Designing a nanobody against a nuclear transport factor 2 family protein

The target is a nuclear transport factor 2 family protein from Verrucomicrobiota, or possibly one domain of it: MDTNNTISLPAVVASFLGAANRFDAVAAAACFTSDATFRDNGREFIGTAAIERLMTESNEVRPHITVTSAKVDGTTAGIVGTVVGNFPESPVELDFEFQLQDGKISQLTVS

The starting binder is a nanobody (VHH): QVQLQESGGGLVQPGGSLRLSCAASGTLLFLQDVGWYRQAPGKERELVASIDPFSDTNYAESVEGRFTISRDNVKNTLYLQMNSLKPEDTAMYYCRDDNRGSWGQGTQVTVSS

The two are predicted to dock like this:
Amino acid sequence: MDTNNTISLPAVVASFLGAANRFDAVAAAACFTSDATFRDNGREFIGTAAIERLMTESNEVRPHITVTSAKVDGTTAGIVGTVVGNFPESPVELDFEFQLQDGKISQLTVS
Amino acid sequence: QVQLQESGGGLVQPGGSLRLSCAASGTLLFLQDVGWYRQAPGKERELVASIDPFSDTNYAESVEGRFTISRDNVKNTLYLQMNSLKPEDTAMYYCRDDNRGSWGQGTQVTVSS
């Protein structure tokens, strides 16, 4: 019973979400191209080393992302995810916008 | 909306200590460049201390060694531990999300005998 199991995601996006939900910053960062960007509307992080450091810091609050909807359009995947973790605003609904290149994430914007 | 709420200011004698807190909502502080600023009467607002998403810190020369900035990611709260306070530290202290340009309303610190 879980209609969410039918949401179809690009393989690398699914891998990223799985790694993020296991708090595996190395595996999560490996889903990105070497010059990829992560943006949160206020700050930009460039390159897999910066993204790995950011994921490592973020794992302190043990965030878990549950996808509630997705729209895949060519090399773009947009998802809406509910994020639960050890922070006061939890649970929070966020929009994740992925740009894909050669089976990896070249840009992630969270808003 | 980003909301920043400072607390912990007050009147203290020279040599004393205070700890300022800034509770945040509408932003996750661990994703931002954040800091404490102060404005003394008749002076421009100046940076006191900052911390970035990687926990790298910077301090104004006038407070280095006496003040410590820190962040609690679980509480989404920024702190400023102020030790060895001097009369020249008297100012309104503000918390700021530097990337979004958002300010708190400030908390007054007064160092007086």
């Amino acid at each position: 019973m879980d209609t969410n199991n039918t949401i179809s995601l690009p393989a690398v996006v699914a891998s990223f979400l799985g790694a993020a939900n296991r708090f595996d910053a190395v595996a999560a960062a490996a889903c990105f191209t070497s010059d990829a960007t992560f943006r949160d509307n206020g700050r930009e992080f460039i390159g897999t080393a910066a993204i790995e450091r950011l994921m490592t810091e973020s794992n302190e609050v043990r965030p878990h992302i549950t996808v509630t909807s997705a729209k895949v359009d060519g090399t773009t995947a947009g998802i809406v995810g509910t994020v639960v973790g050890n922070f006061p605003e939890s649970p929070v609904e966020l929009d994740f916008e992925f740009q894909l290149q050669d089976g990896k994430i070249s840009q992630l914007t969270v808003s | 909306q980003v909301q920043l709420q400072e607390s912990g200011g007050g009147l203290v004698q020279p040599g004393g200590s205070l700890r300022l807190s800034c509770a945040a909502s509408g932003t996750l502080l661990f994703l931002q460049d954040v800091g404490w600023y102060r404005q003394a009467p008749g002076k421009e607002r100046e940076l006191v201390a900052s911390i970035d998403p990687f926990s790298d810190t910077n301090y104004a020369e006038s407070v280095e060694g006496r003040f410590t900035i820190s962040r609690d990611n679980v509480k989404n709260t920024l702190y400023l531990q102020m030790n060895s306070l001097k009369p020249e530290d008297t100012a309104m202290y503000y918390c700021r999300d530097d990337n979004r340009g958002s300010w708190g309303q400030g908390t007054q610190v007064t160092v007086s005998s």

Residues are numbered sequentially along each chain, not by an antibody numbering scheme. The site on the target combines strand residues D40, R43 and F45, a helical stretch from A50 to V61, and loop residues N41, G42 and N86 to E89. It offers acidic, basic and hydrophobic side chains, and the nanobody meets it with its three CDR loops and part of its framework.

All structures and binding changes here come from computation, and no measurement confirms them. Each step makes one replacement in the template, the best design so far, and is compared with it.

1. What does P to V at position 53, in the binder's CDR2, do to binding? It is predicted to impair binding severely. P53 rests against the target's R43 and F45, whereas the valine variant cannot be placed on the target reliably. Valine is also small and nonpolar, so the loss may lie in proline's ring, which restrains the backbone. The starting design remains the template.

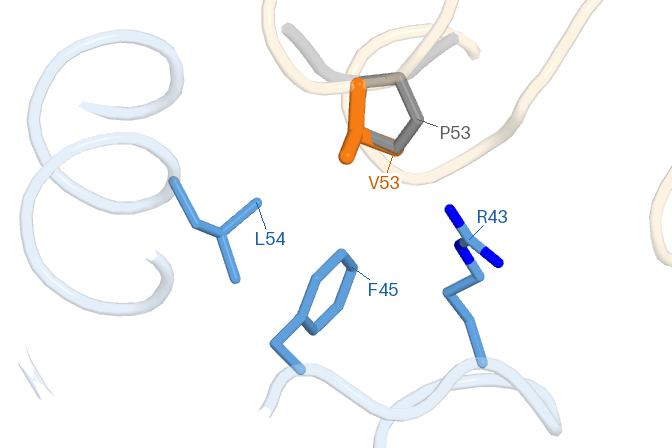
P to V at binder position 53 beside target R43, F45 and L54, with the old side chain gray, the new one orange and target residues blue. Only one of the repeated predictions is pictured each time, with dashes for its possible hydrogen bonds; the discussion ignores those that don't recur across predictions.

2. Is F to N at position 54, also in CDR2, expected to increase affinity? No, a large decrease is expected. The binder's F54 lies against the target's F45, A50 and R53, and its backbone forms a hydrogen bond with R53. With asparagine, no dependable complex emerges. A small polar amide is probably a poor cover for this largely nonpolar patch, and F54 stays.

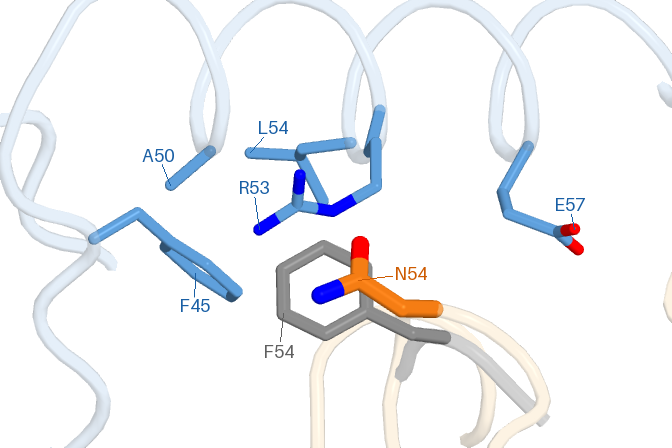
F to N at binder position 54, with target F45, A50, R53, L54 and E57.

3. Does binding survive L to T at position 31, in CDR1? Yes, and it is predicted to improve. The binder's L31 touches the target's D40 and L54. Threonine gives up L54 but keeps D40 and adds a hydrogen bond to it, while the binder's F30 gains contact with target L54 and E57. A short side chain with a hydroxyl plausibly suits the acidic neighbour better. The T31 design becomes the template.

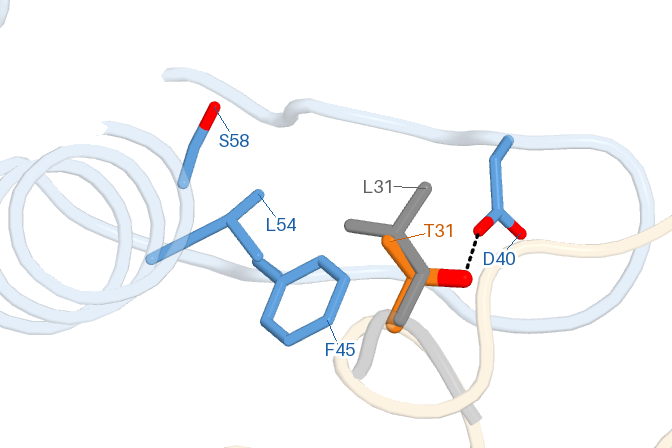
L to T at binder position 31, with target D40, F45, L54 and S58.

4. Is the variant with G to Y at position 26, in CDR1, a stronger binder? No, it is modelled as weaker. The backbone of G26 forms a hydrogen bond with the target's E89, which tyrosine only grazes. New contacts appear, including a bond from binder N76 to E89, but F30 leaves target L54 and E57, and framework R71 loses its salt bridge to E57. The bulky ring may shift how the binder sits, so glycine is kept.

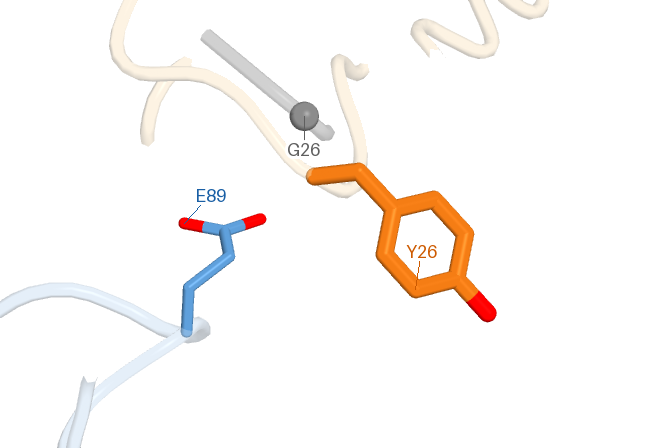
G to Y at binder position 26, with target E89.

5. Does D to T at position 33, in CDR1, leave binding intact? No, predicted binding falls sharply. The binder's D33 lies against the target's R43 and forms a salt bridge with it, and the threonine variant finds no trustworthy placement. A hydroxyl can make hydrogen bonds but carries no charge to pair with arginine, which likely explains the loss. The template keeps D33.

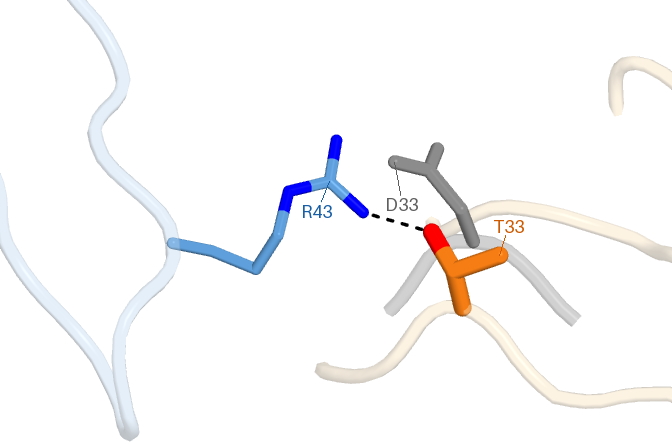
D to T at binder position 33, with target R43.

6. Is D to L at position 33 a help, a hindrance or neither? A major hindrance, by prediction. Leucine branches much as aspartate does, yet it cannot form the salt bridge to target R43, and the modelled complex is again uncertain. With both a polar and a nonpolar neutral residue faring badly, the negative charge seems to be what counts. D33 stays.

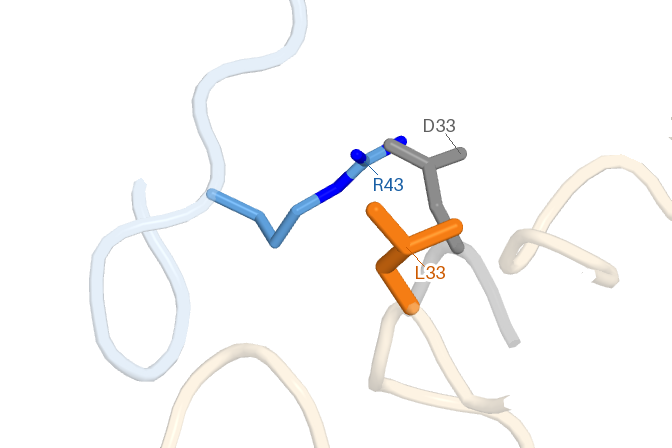
D to L at binder position 33, with target R43.

7. How does P to E at position 53 affect binding? It is computed to weaken binding greatly. An acid near the target's R43 might look attractive, but proline's contacts with R43 and F45 give way to a complex too uncertain to interpret. Glutamate removes the backbone restraint and may put a charge against the F45 ring. Proline is retained.

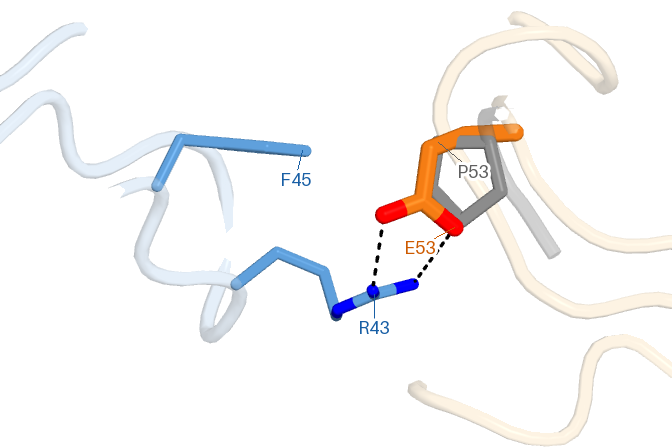
P to E at binder position 53, with target R43 and F45.

8. Should N to H at position 99, in CDR3, raise affinity? No, a decrease is expected. The binder's N99 touches the target's G42 and R43. Histidine loses G42 but holds R43 and forms a hydrogen bond with it, and binder Q32 and R100 gain bonds to the target too. These gains do not explain the decline, though the fit against G42 may matter. N99 stays.

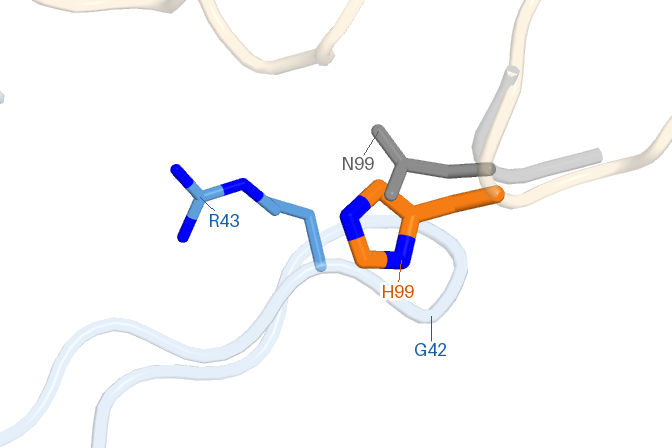
N to H at binder position 99, with target G42 and R43.

9. Does binding withstand P to L at position 53? No, it is predicted to weaken drastically. Leucine offers more hydrophobic surface than proline for the target's R43 and F45, yet the variant has no reliable bound arrangement. Nonpolar character alone apparently cannot stand in for the compact, rigid ring. The template is unchanged.

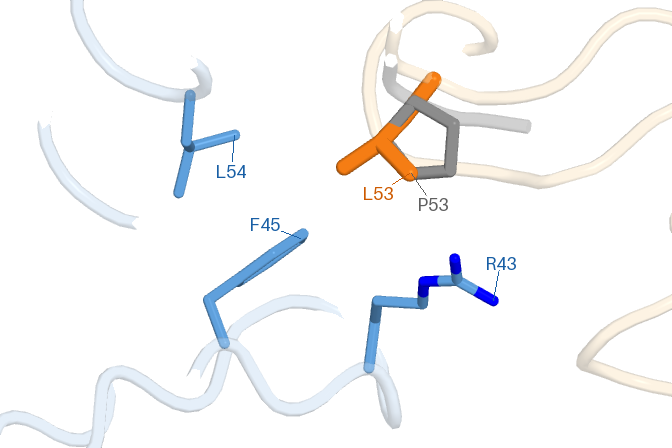
P to L at binder position 53, with target R43, F45 and L54.

10. Does P to V at position 53 make a stronger binder now that the template carries T31? No, the modelled binder is far weaker. As in step 1, proline's fit against target R43 and F45 gives way to an uncertain placement. The gain in CDR1 does not appear to relax what CDR2 needs, and P53 remains.

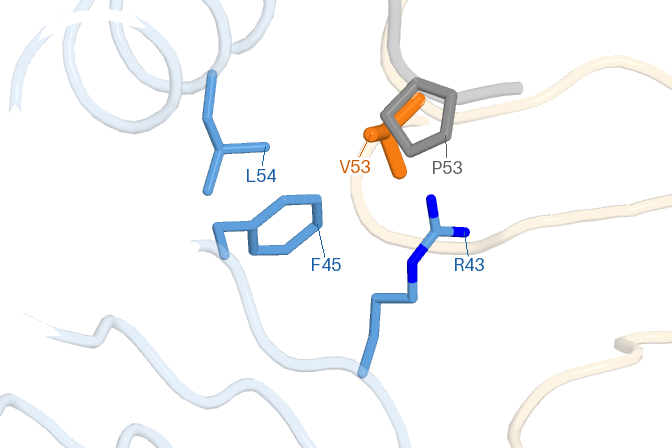
P to V at binder position 53, with target R43, F45 and L54.

11. Does P to A at position 53 preserve binding? No, the prediction is a large loss. Alanine still touches the target's F45 but no longer reaches R43. Binder S55 gains a hydrogen bond to target E57, and binder R100 meets target N41, without making up the difference. Since even a small residue fares badly, crowding is unlikely to be the whole story, and proline's shape and rigidity look important. It stays.

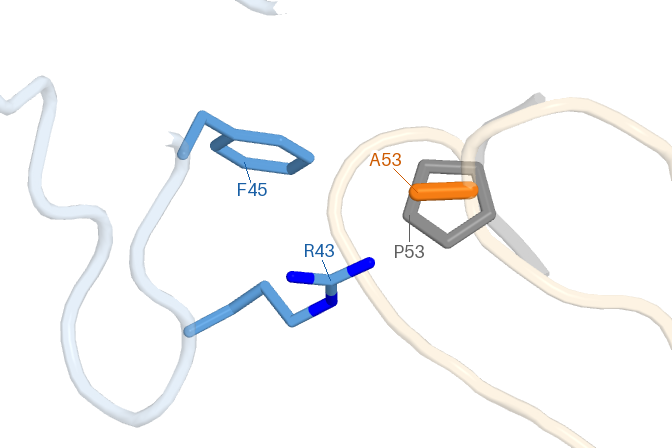
P to A at binder position 53, with target R43 and F45.

12. Does F to I at position 30, in CDR1, help, hinder or do neither? Neither, really, as predicted binding is about the same. The binder's F30 lies on the target's helix at L54, E57 and S58. Isoleucine keeps E57 and S58, while the binder's F54 picks up the contact with L54. An aromatic ring therefore seems dispensable here, but with no clear gain the template keeps F30.

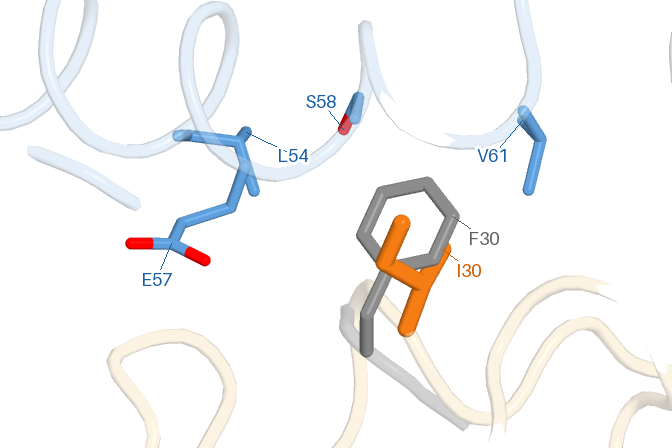
F to I at binder position 30, with target L54, E57, S58 and V61.

13. What effect does T to Q at position 31 have on binding? It is predicted to impair it. Threonine sits against the target's D40 and forms a hydrogen bond with it, whereas glutamine only brushes F38, D40, R43, F45 and L54. Polarity alone seems insufficient, perhaps because the longer side chain holds its amide in the wrong place. T31 is kept.

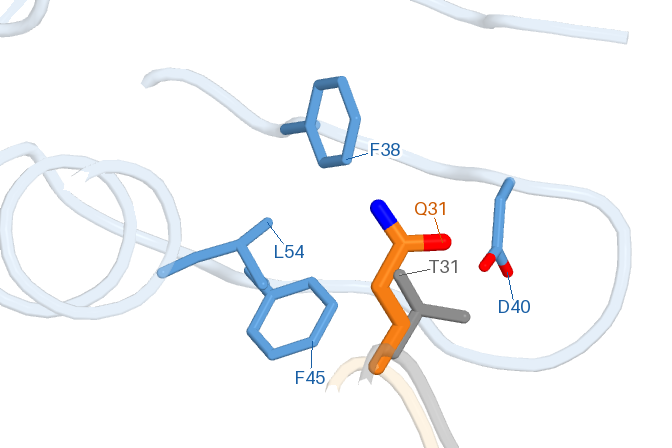
T to Q at binder position 31, with target F38, D40, F45 and L54.

14. Is N to S at position 99 expected to increase affinity? No, it is expected to lower it. Asparagine rests on the target's G42 and R43, while the shorter serine hardly reaches R43. Serine and histidine both lose G42, which suggests that asparagine's size and shape suit this spot. N99 remains.

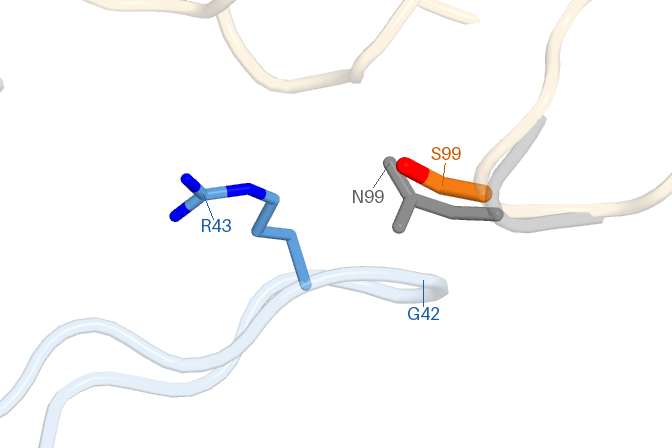
N to S at binder position 99, with target G42 and R43.

15. Does binding come through T to I at position 31 intact? No, it weakens in the model. Isoleucine branches close to the backbone as threonine does, and it touches the target's D40 and F45, but it has no hydroxyl to bond with D40. Taken with leucine and glutamine, this suggests that the position favors a residue both short and polar. T31 stays.

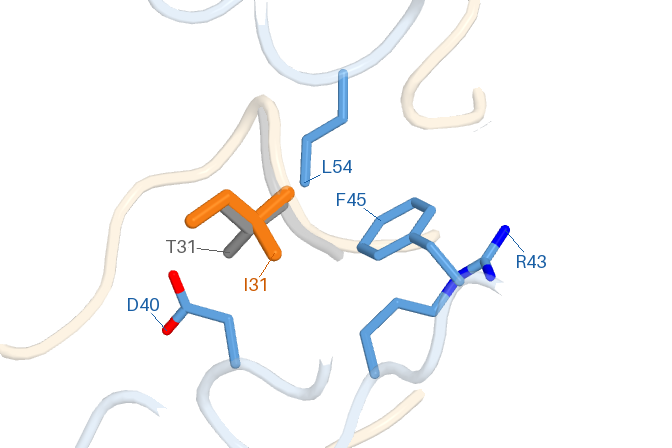
T to I at binder position 31, with target D40, R43, F45 and L54.

16. Is the variant with Q to H at position 32, in CDR1, a stronger binder? No, it is predicted to be much weaker. Glutamine forms a hydrogen bond with the target's D40, and histidine bonds instead to the backbone of D40 and N41. Meanwhile the binder's F30 loses target L54 and E57 and gains V61. The stiffer ring may pull CDR1 out of position, though the contacts only partly account for so large a drop. Q32 is retained.

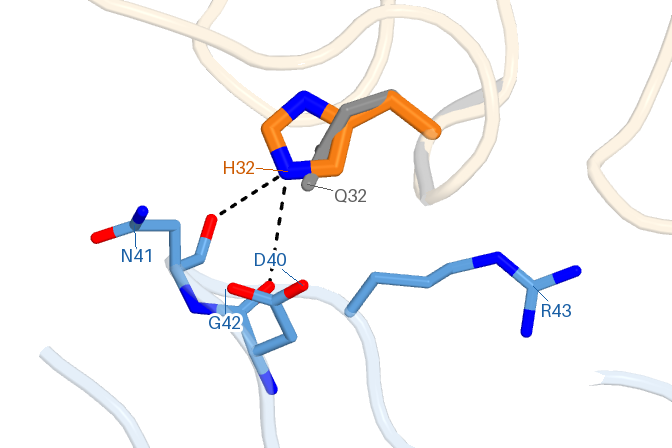
Q to H at binder position 32, with target D40, N41, G42 and R43.

17. Does S to K at position 55, in CDR2, leave binding intact? Yes, and it is predicted to improve it. Serine scarcely reaches the target's E57, whereas lysine lies along E57 and forms salt bridges with both E57 and E60. The binder's F54 also gains contact with target L54, and R100 with target N41. A long, positively charged side chain likely suits this acidic face of the helix. The K55 design becomes the template.

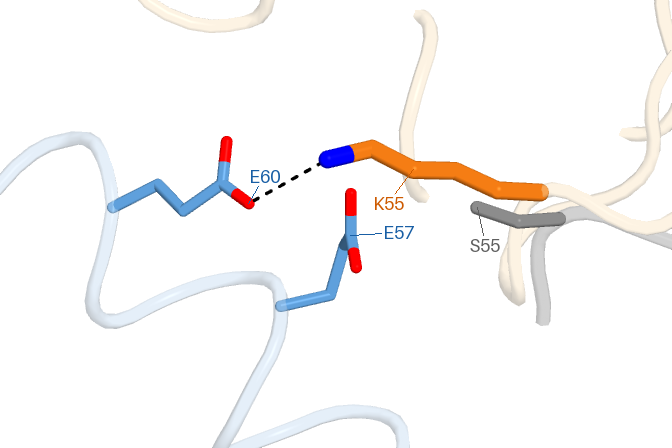
S to K at binder position 55, with target E57 and E60.

The best design carries L to T at position 31 and S to K at position 55. Its predicted binding is far better than that of the starting design, and its interface is modelled with confidence. Its sequence is: QVQLQESGGGLVQPGGSLRLSCAASGTLLFTQDVGWYRQAPGKERELVASIDPFKDTNYAESVEGRFTISRDNVKNTLYLQMNSLKPEDTAMYYCRDDNRGSWGQGTQVTVSS

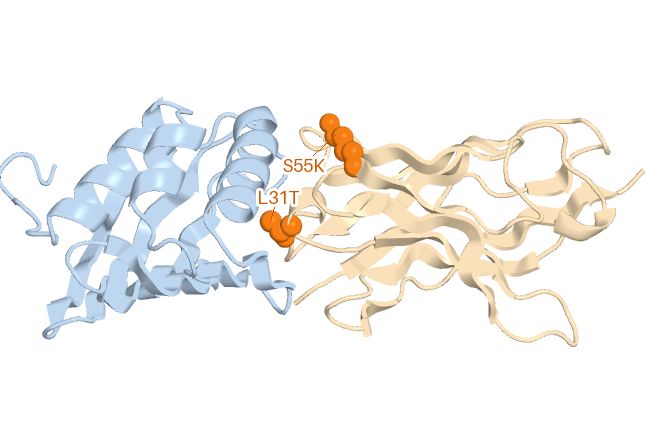
The final complex, with the target pale blue, the binder pale orange and the side chains that differ from the start shown as orange spheres.

For this target, the predictions favor a binder that matches the charges on both sides of a nonpolar patch. Binder D33 supplies a negative charge for the target's R43, while K55 supplies a positive one for target E57 and E60, supported by framework R71 and N73. Between them, the binder needs proline at 53 against R43 and F45, and a large hydrophobic residue such as F54 against F45, R53 and L54.

Near the target's D40, the predictions favor glutamine at binder position 32 and a short polar residue at 31. Threonine does best there, although the final model shows it touching D40 without the earlier hydrogen bond. Glycine at 26 suits the approach to target E89, asparagine at 99 suits R43, and position 30 accepts phenylalanine or isoleucine on the helix.

The costliest changes in the models are replacing P53, removing the charge at 33, putting a small polar residue at 54 and placing histidine at 32. Bulk at 26, larger side chains at 31, and histidine or serine at 99 are also disfavored. New hydrogen bonds alone are a poor guide, since several variants gain them and are still predicted to bind less well.